# Substitutions in a minibinder against dUTP diphosphatase

Target, dUTP diphosphatase: MKLQIKKLSDDAIIPVRANETDSGLDMFTAFETTIPAHSTKIIPTSIAIQLPYGYEGQVRPRSSKSAKTKLRVQLGTIDYTYNKDVGIICDNISDQPITIPKHEKLAQLVIVPVSYCDTEEVTHFDTKHEKERGGFGSTDA

Starting minibinder: GKEEKFEELKEEYKELLKKLKAPGMDAKEFLAYITKDEIKYLAKRFAEDLKEYFDESEIKELIYRAVNEVFPEGEPEDRKEIFERLFEAVKKQ

A model of the two together, with the target as the first chain:
Amino acid sequence: MKLQIKKLSDDAIIPVRANETDSGLDMFTAFETTIPAHSTKIIPTSIAIQLPYGYEGQVRPRSSKSAKTKLRVQLGTIDYTYNKDVGIICDNISDQPITIPKHEKLAQLVIVPVSYCDTEEVTHFDTKHEKERGGFGSTDA
Amino acid sequence: GKEEKFEELKEEYKELLKKLKAPGMDAKEFLAYITKDEIKYLAKRFAEDLKEYFDESEIKELIYRAVNEVFPEGEPEDRKEIFERLFEAVKKQ
């Protein structure tokens, strides 16, 4: 399966998988940009994608970027029909403006199967379990 | 027609201009934070299309209207400075 990607400007870098089995493709900024203190910007990548049917694109944070900086990339969903400029929604949680260089590996793109299931309201589940899974912090008593 | 194309390109230009600012950022803040690279990027995305359909005077009008629509409550001198930077970048393309 190949992901179709279009550059919307000559400054764009096509997302790339650094290692063959990495979950995400590295996503690059198309220009230098500054996010003011305690602010959010949508940073264009200048790329567009065509997803195969049954898949979504997820713009995800990179662990190293989140661990080493005060930048916080929000998870973004790219729906099957979205063919416009892919943006990276990024928060600056610091008290200072942060300048992100051009072509920074700011986020990653993960392509994931997705179900377009219908929903049905029920009042009980018919499924039996030998041991029912408890909620957060629950104990089996 | 040409008038319809003008409005189409103006709206596309305006939408990208809006992405280059943080939500709630006014014209003065935009001037303080916008990078030369962002200005160049916006120009690169639109210069070919703008120059294909419009002369310099029409490009000025398009950018001027887009700036005023993005910053309707901005001070005139701040909006003028934004316009000058954006228009000069398109000319350099």
């Amino acid at each position: 399966m190949k992901l179709q990607i279009k550059k919307l400007s000559d400054d764009a870098i096509i997302p790339v998988r650094a290692n063959e089995t990495d979950s995400g493709l590295d996503m690059f900024t198309a220009f230098e940009t500054t996010i003011p203190a305690h602010s959010t910007k949508i940073i264009p990548t200048s790329i567009a994608i065509q997803l195969p049917y049954g898949y979504e694109g997820q713009v995800r944070p990179r662990s190293s970027k989140s661990a080493k900086t005060k930048l916080r990339v929000q998870l973004g969903t790219i729906d099957y029909t979205y063919n416009k400029d892919v943006g990276i929604i990024c928060d600056n949680i610091s008290d200072q403006p942060i300048t992100i260089p051009k072509h920074e590996k700011l986020a990653q793109l993960v392509i994931v199967p997705v179900s377009y299931c219908d929903t049905e309201e029920v009042t009980h589940f018919d499924t039996k379990h030998e041991k029912e899974r408890g909620g957060f912090g629950s104990t089996d008593a | 027609g040409k008038e319809e194309k003008f409005e189409e390109l103006k709206e596309e230009y305006k939408e990208l201009l809006k992405k280059l600012k943080a939500p709630g950022m006014d014209a003065k803040e935009f001037l303080a934070y916008i990078t030369k690279d962002e200005i160049k990027y916006l120009a690169k995305r639109f210069a070919e299309d703008l120059k294909e359909y419009f002369d310099e005077s029409e490009i000025k009008e398009l950018i001027y209207r887009a700036v005023n629509e993005v910053f309707p409550e901005g001070e005139p001198e701040d909006r003028k400075e934004i316009f000058e930077r954006l228009f000069e970048a398109v000319k350099k393309q």

All structures and binding outcomes here are computational estimates, and none has been measured.

## 1. Mutant D37L

Where does the binder mutant D37L land relative to the reference, the best design so far?

Prediction: Far below it, so the starting design stays the reference. In binder helix 3, D37 rests against target F31 and E32 and hydrogen-bonds to the E32 backbone. Leucine's side chain cannot make that bond, which may be why the mutant has no reliable bound model.

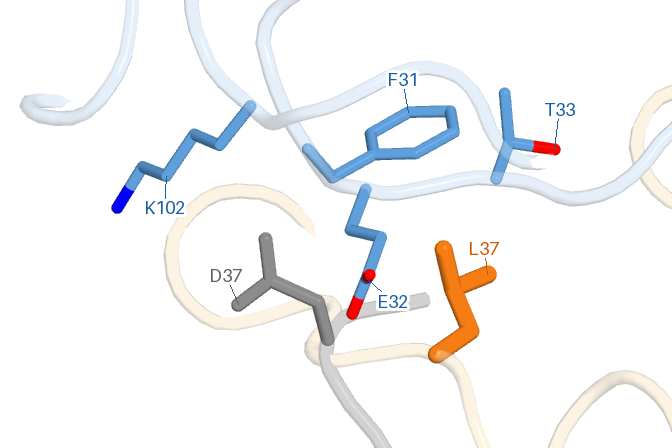
D37L overlaid on the earlier design's pose near target F31, E32, T33 and K102, with the old side chain gray, the new one orange and target residues blue. These views use one predicted model apiece and draw its polar contacts as dashes; the description keeps to bonds found in a majority of the models.

## 2. Mutant Y41I/K44N

If we make Y41I/K44N, do we lose affinity?

Prediction: Yes, modelled affinity falls. In helix 3, binder Y41 contacts target A30, F31 and P44 and hydrogen-bonds to S46 and D85, while binder K44 forms salt bridges with target D10 and D11. The substitutions remove a ring, a hydroxyl and a positive charge. Any could matter, and the mutant's placement is too uncertain to tell.

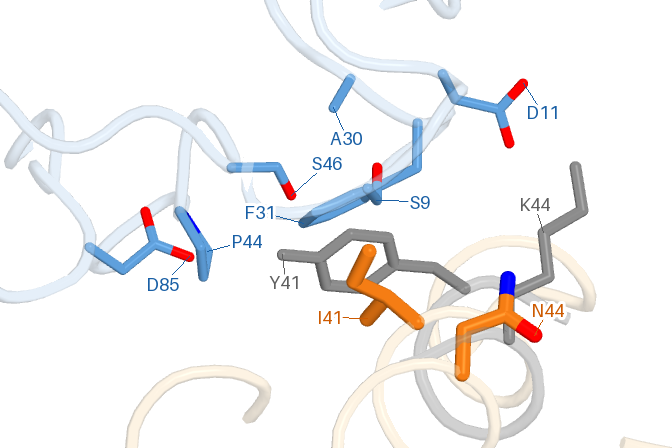
Y41I/K44N near target D11, F31, P44, S46 and D85.

## 3. Mutant K19M/K44R

Should I prioritize K19M/K44R when choosing which binders to make?

Prediction: Yes, computed binding rises, and this becomes the reference. In helix 1, binder K19 only grazes the target, whereas M19 settles against the nonpolar ring of target P44. Binder R44 keeps the salt bridge to target D11, though not D10. Binder L20 also reaches target P44, and binder E15 pairs with target K84. Better hydrophobic packing is plausible, but neither substitution can be credited alone.

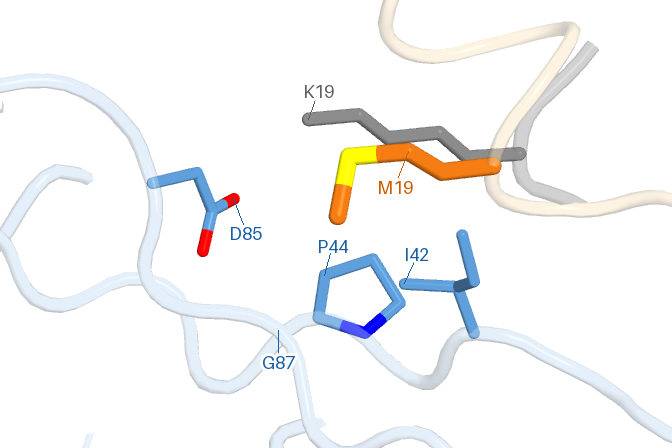
K19M beside target I42, P44, D85 and G87.

## 4. Mutant M19E

Where does M19E land relative to the reference?

Prediction: Below it. Glutamate gives up methionine's contact with target P44 and only brushes target I42. Binder L16 also leaves P44, and binder E15 loses its salt bridge to target K84. A carboxylate probably suits this nonpolar patch poorly.

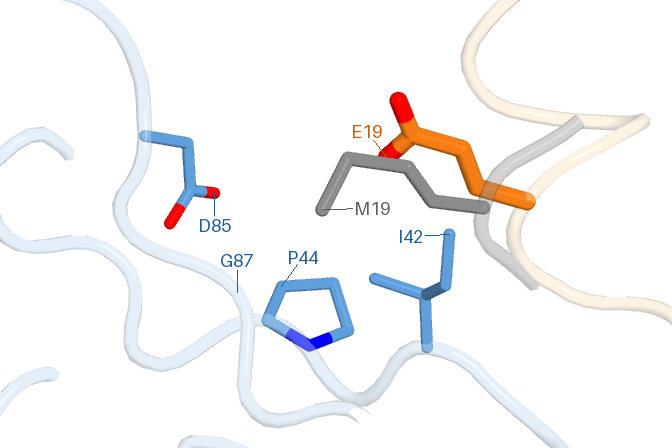
M19E beside target I42, P44, D85 and G87.

## 5. Mutant L20F

If we make L20F, do we lose affinity?

Prediction: Yes, expected affinity falls sharply. Binder L20, in helix 1, fits against target F31 and P44, and its backbone hydrogen-bonds to target K41. With phenylalanine, no dependable binding arrangement emerges. The ring is hydrophobic too, but may be too bulky here.

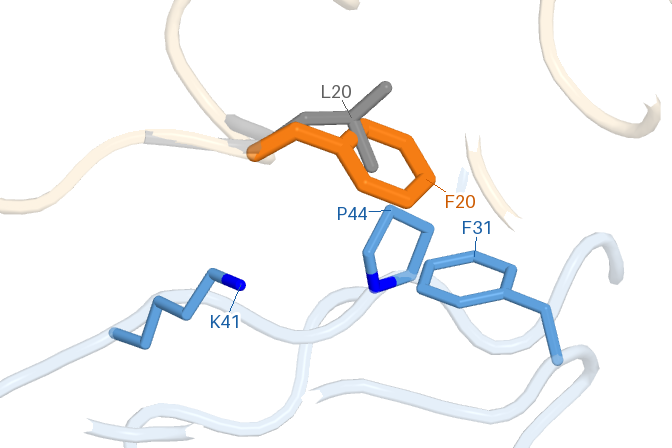
L20F overlaid on the earlier design's pose, with target F31, K41 and P44.

## 6. Mutant P23S

Should I prioritize P23S?

Prediction: Yes, modelled binding improves, and S23 joins the reference. In a binder loop, P23 hardly meets target T40, while S23 forms a backbone-to-backbone hydrogen bond with it. Binder A22 also gains contact with target P36. Serine has the backbone NH and flexibility that proline lacks, either of which could allow this pairing.

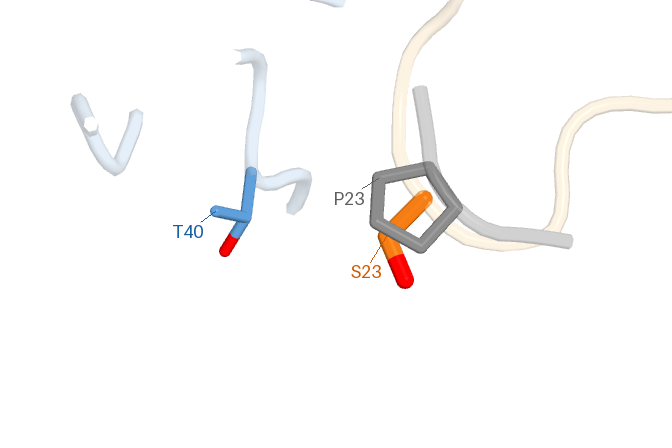
P23S next to target T40.

## 7. Mutant L20V/A22L/Y33F

Where does L20V/A22L/Y33F stand against the reference?

Prediction: Below it. Binder V20 still meets target F31 and P44 but loses the backbone bond to K41. Binder L22 spreads from target P36 onto S39, T40 and K41. In helix 2, binder F33 keeps tyrosine's contacts with target P36 and P97 but not T34. The bond from binder S23 to target T40 disappears, along with contacts from binder L16 and M25. Lost backbone bonds may outweigh the added packing, though no single substitution is isolated.

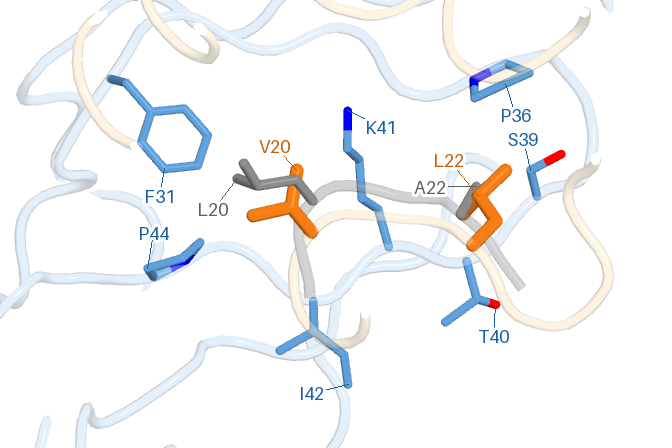
A22L and L20V among target F31, P36, T40, K41 and P44.

## 8. Mutant D37L

If we make D37L in the current reference, do we lose affinity?

Prediction: Yes, computed affinity again drops steeply. Binder D37 still hydrogen-bonds to the backbone of target E32, and the leucine mutant again cannot be placed with confidence. The intervening gains apparently do not compensate for removing this polar side chain.

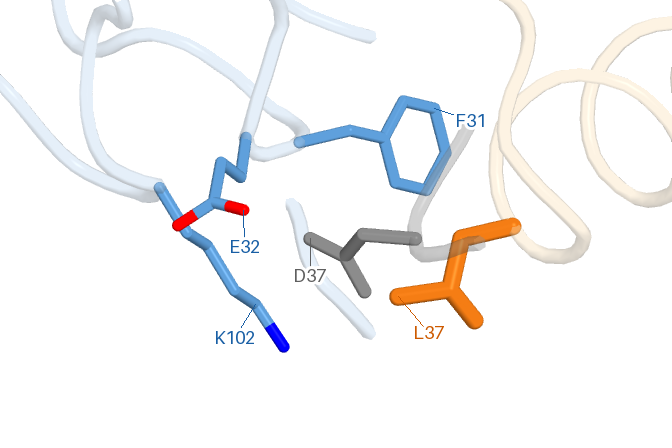
D37L near target F31, E32 and K102.

## 9. Mutant L20I/E38I

Does L20I/E38I deserve priority among the binders to make?

Prediction: No, expected binding falls greatly. Binder E38, in helix 3, lies against target F31, hydrogen-bonds to T33 and forms a salt bridge with K41. Isoleucine can supply neither polar interaction, and at binder position 20 it changes the branching beside target F31 and P44. The modelled complex is unreliable, and either substitution could be responsible.

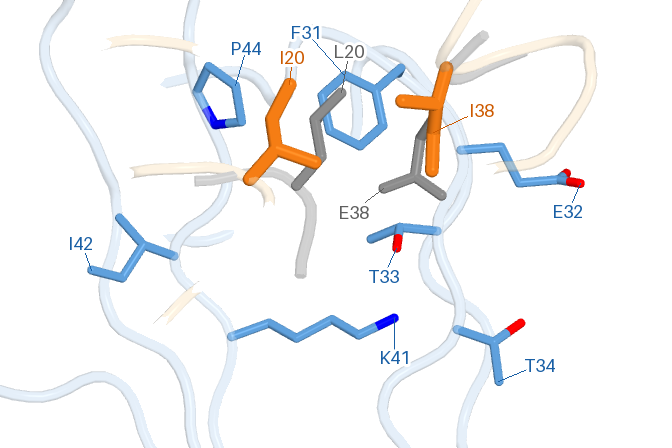
E38I and L20I near target F31, T33, K41 and P44.

## 10. Mutant L16I

Where does L16I land relative to the reference?

Prediction: Above it, so I16 is carried forward. This helix 1 residue trades contact with target P44 for contact with target D85. Isoleucine's shape may fit better, but that exchange does not clearly explain the gain.

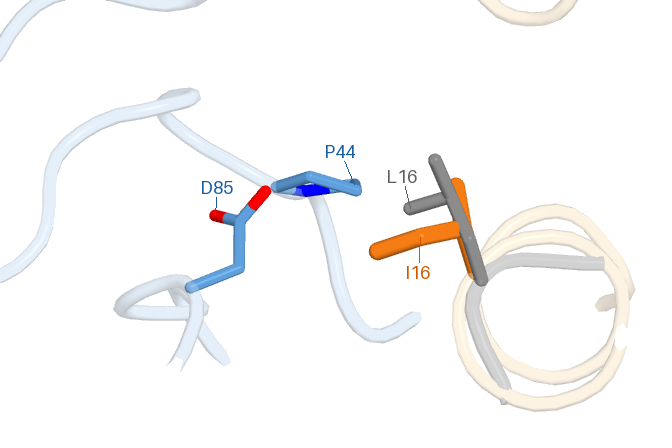
L16I with target P44 and D85.

## 11. Mutant D37E

Does making D37E cost affinity?

Prediction: Yes, modelled affinity falls. Glutamate keeps the charge but only skims target F31 and E32, without aspartate's bond to the E32 backbone. Binder T35 also loses its hold on target E32 and T33, although binder Y41 gains contact with target P44. Side-chain length seems to matter here, since charge alone is insufficient.

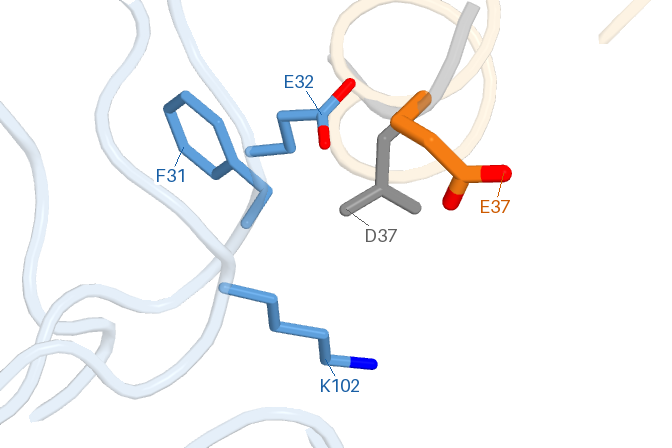
D37E near target F31, E32 and K102.

## 12. Mutant E38R

Should I put E38R ahead of the reference when choosing binders?

Prediction: No, computed binding is much weaker. Binder E38 pairs with the positive target K41, which arginine would be expected to repel. That remains an inference, because the mutant yields no trustworthy bound structure.

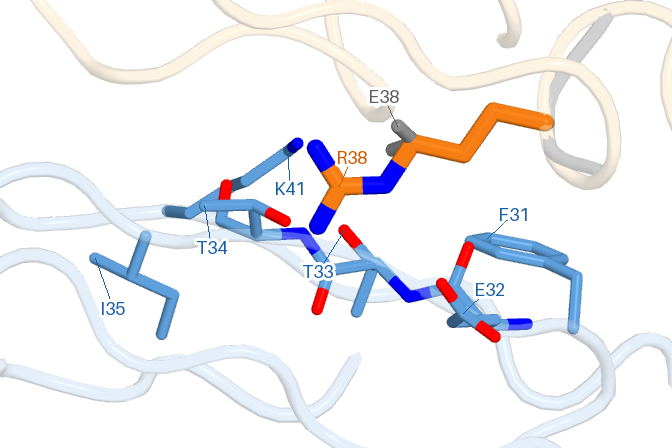
E38R overlaid on the earlier design's pose, near target F31, T33 and K41.

## 13. Mutant A22W

Where does A22W stand relative to the reference?

Prediction: Far below it. The small binder A22 touches target P36, whereas tryptophan lies against T40 and K41. Neighboring binder S23 loses its backbone bond to target T40, suggesting that the large ring pushes the loop out of alignment.

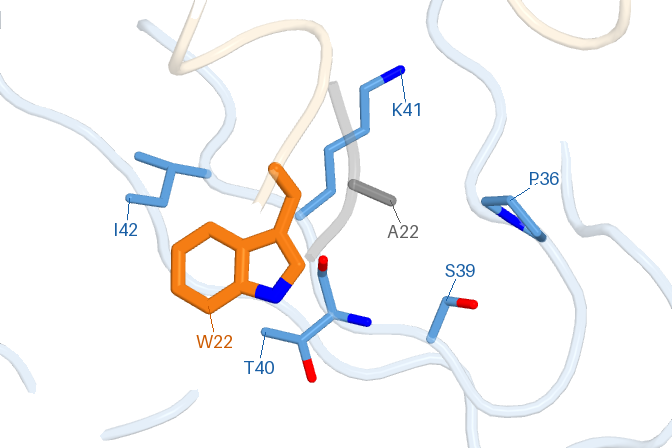
A22W among target P36, S39, T40, K41 and I42.

## 14. Mutant A43G/D55N/K80Q

If we make A43G/D55N/K80Q, do we lose affinity?

Prediction: No, we are predicted to gain it, and all three substitutions enter the reference. They sit in binder helix 3, a loop and helix 5, respectively. None of these positions consistently touches the target before or after, so contacts do not explain the gain or show which substitution matters.

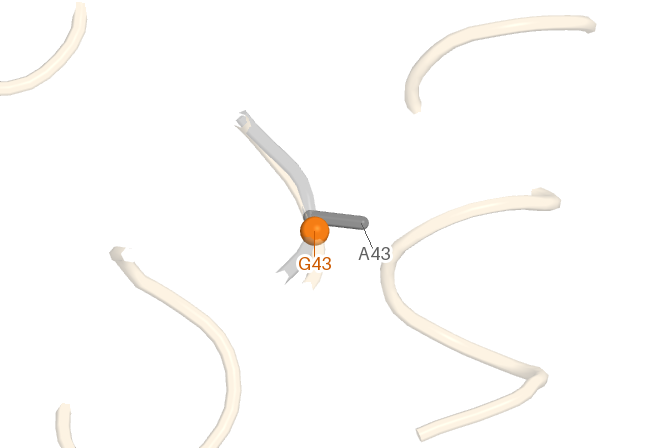
A43G, with no target residue close enough to be drawn.

## 15. Mutant M19E/R44K

Should I prioritize M19E/R44K?

Prediction: No, modelled binding drops sharply. Binder M19 contacts target I42 and P44, while E19 keeps only I42. Binder K44 forms salt bridges with target D10 and D11, where arginine pairs with D11 alone. Among other shifts, binder I16 leaves target D85 and binder Y41 loses its hydrogen bond to target S46. The earlier M19E result makes glutamate a likely contributor, but the share due to R44K is unknown.

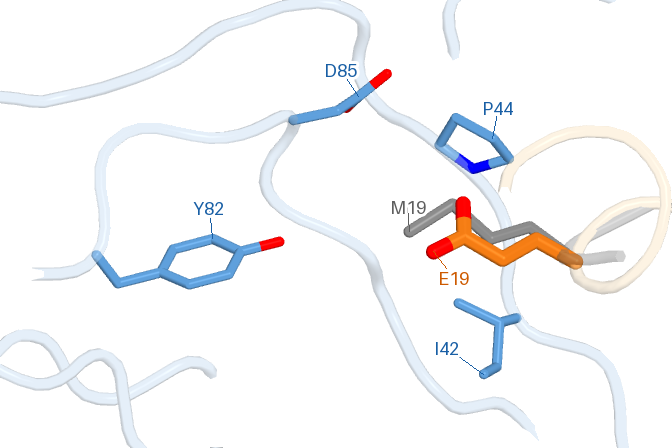
M19E near target I42, P44, Y82 and D85.

## 16. Mutant A22Q/Y33L

Where does A22Q/Y33L land against the reference?

Prediction: Far below it. Binder Q22 gives up alanine's contact with target P36 and hydrogen-bonds to the T40 backbone, but binder S23 and L20 lose their bonds to target T40 and K41. Binder L33 touches only target P36, whereas tyrosine also covers T34 and P97. A displaced loop and the missing ring may both contribute.

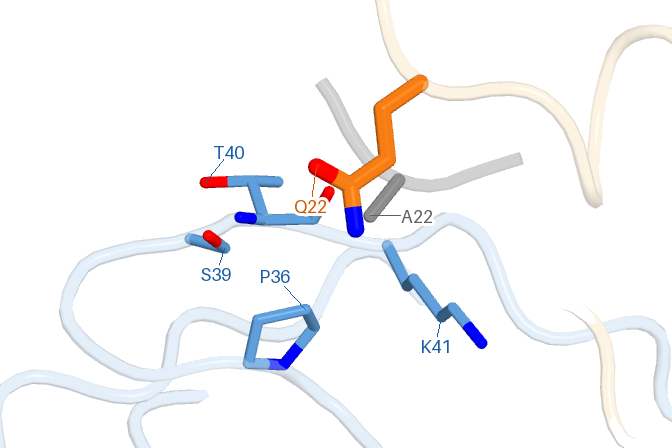
A22Q beside target P36, S39, T40 and K41.

## 17. Mutant L20S/D37A/R45Q

If we make L20S/D37A/R45Q, do we lose affinity?

Prediction: Yes, the expected loss is large. Binder S20 lacks leucine's contacts with target F31 and P44 and scarcely reaches K41. Binder A37 keeps target F31 but loses the bond to E32. In helix 3, binder Q45 gives up arginine's contact with target L8 and only grazes D85. All three shorter side chains shed contacts, so the loss cannot be assigned to one.

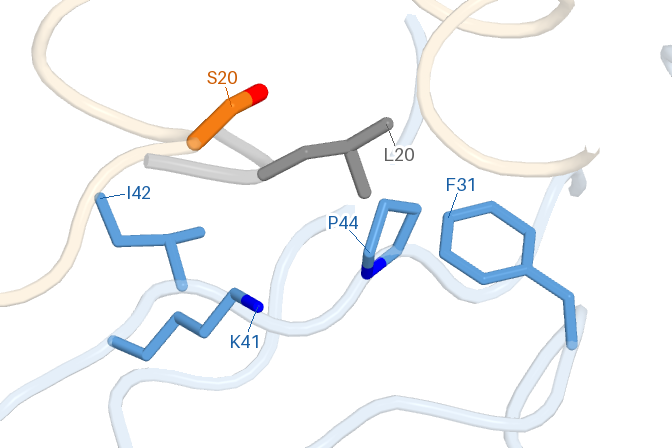
L20S near target F31, K41, I42 and P44.

## 18. Mutant R44W

Is R44W a binder to prioritize?

Prediction: No, computed binding falls a long way. Tryptophan lies against target D10 and D11 but cannot replace arginine's salt bridge to D11. Binder L20 also loses contact with target P44, while binder Y41 gains target A30. This acidic patch probably prefers a positive partner to a neutral ring.

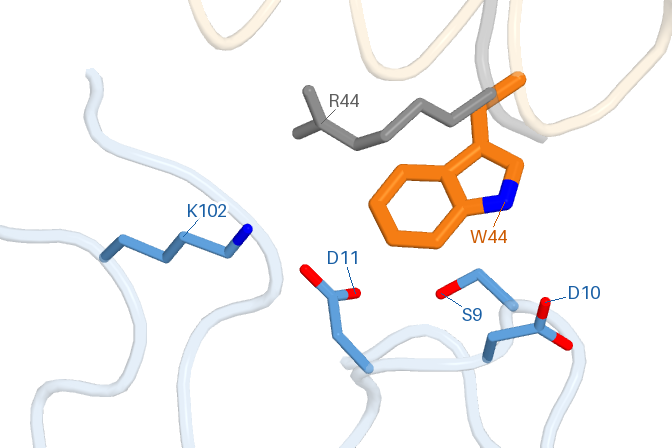
R44W beside target S9, D10, D11 and K102.

## 19. Mutant E38K

Where does E38K land relative to the reference?

Prediction: Far below it. Lysine replaces the binder carboxylate that bonds to target T33 and K41, and no convincing bound arrangement results. As with arginine, a lost salt bridge and repulsion from target K41 are likely causes.

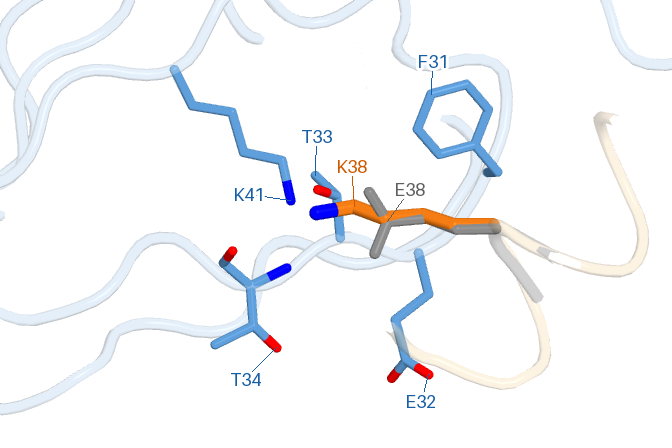
E38K overlaid on the earlier design's pose, near target F31, T33 and K41.

## The resulting design and what the target favors

The best design carries L16I/K19M/P23S/A43G/K44R/D55N/K80Q. It has a confidently modelled interface and is predicted to bind far better than the starting design.

Final sequence: GKEEKFEELKEEYKEILKMLKASGMDAKEFLAYITKDEIKYLGRRFAEDLKEYFNESEIKELIYRAVNEVFPEGEPEDRQEIFERLFEAVKKQ

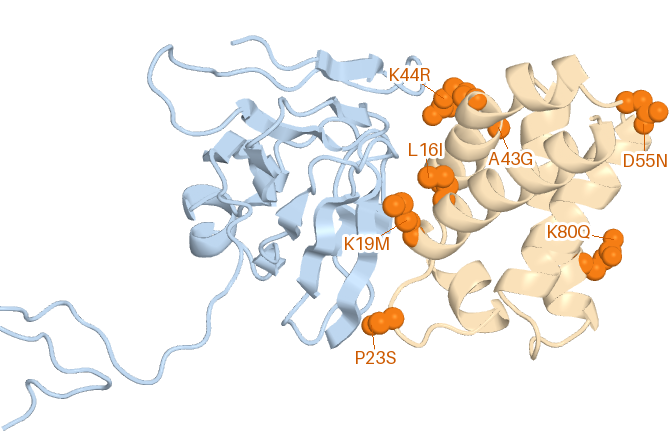
The final complex, with the target pale blue, the binder pale orange and side chains that differ from the start as orange spheres.

The predictions favor precise polar pairing from binder helix 3: a short aspartate at 37 for the backbone of target E32, glutamate at 38 for target T33 and K41, and a positive side chain at 44 for target D11. Binder Y41, against target F31 and S46, and binder Y33, across target T34, P36 and P97, also look worth keeping, although each is replaced only alongside other substitutions.

In binder helix 1, the models favor nonpolar side chains of moderate size: isoleucine at 16, methionine at 19 against target I42 and P44, and leucine at 20 against target F31 and P44. In the following loop, they favor a small alanine at 22 and a serine at 23 whose backbone pairs with target T40.

On the binder, the predictions argue against leucine or glutamate at 37, positive charge at 38, glutamate at 19, and large rings at 20 or 44. They also disfavor bulk at 22, where every mutant with a larger residue loses the neighboring backbone bond to target T40.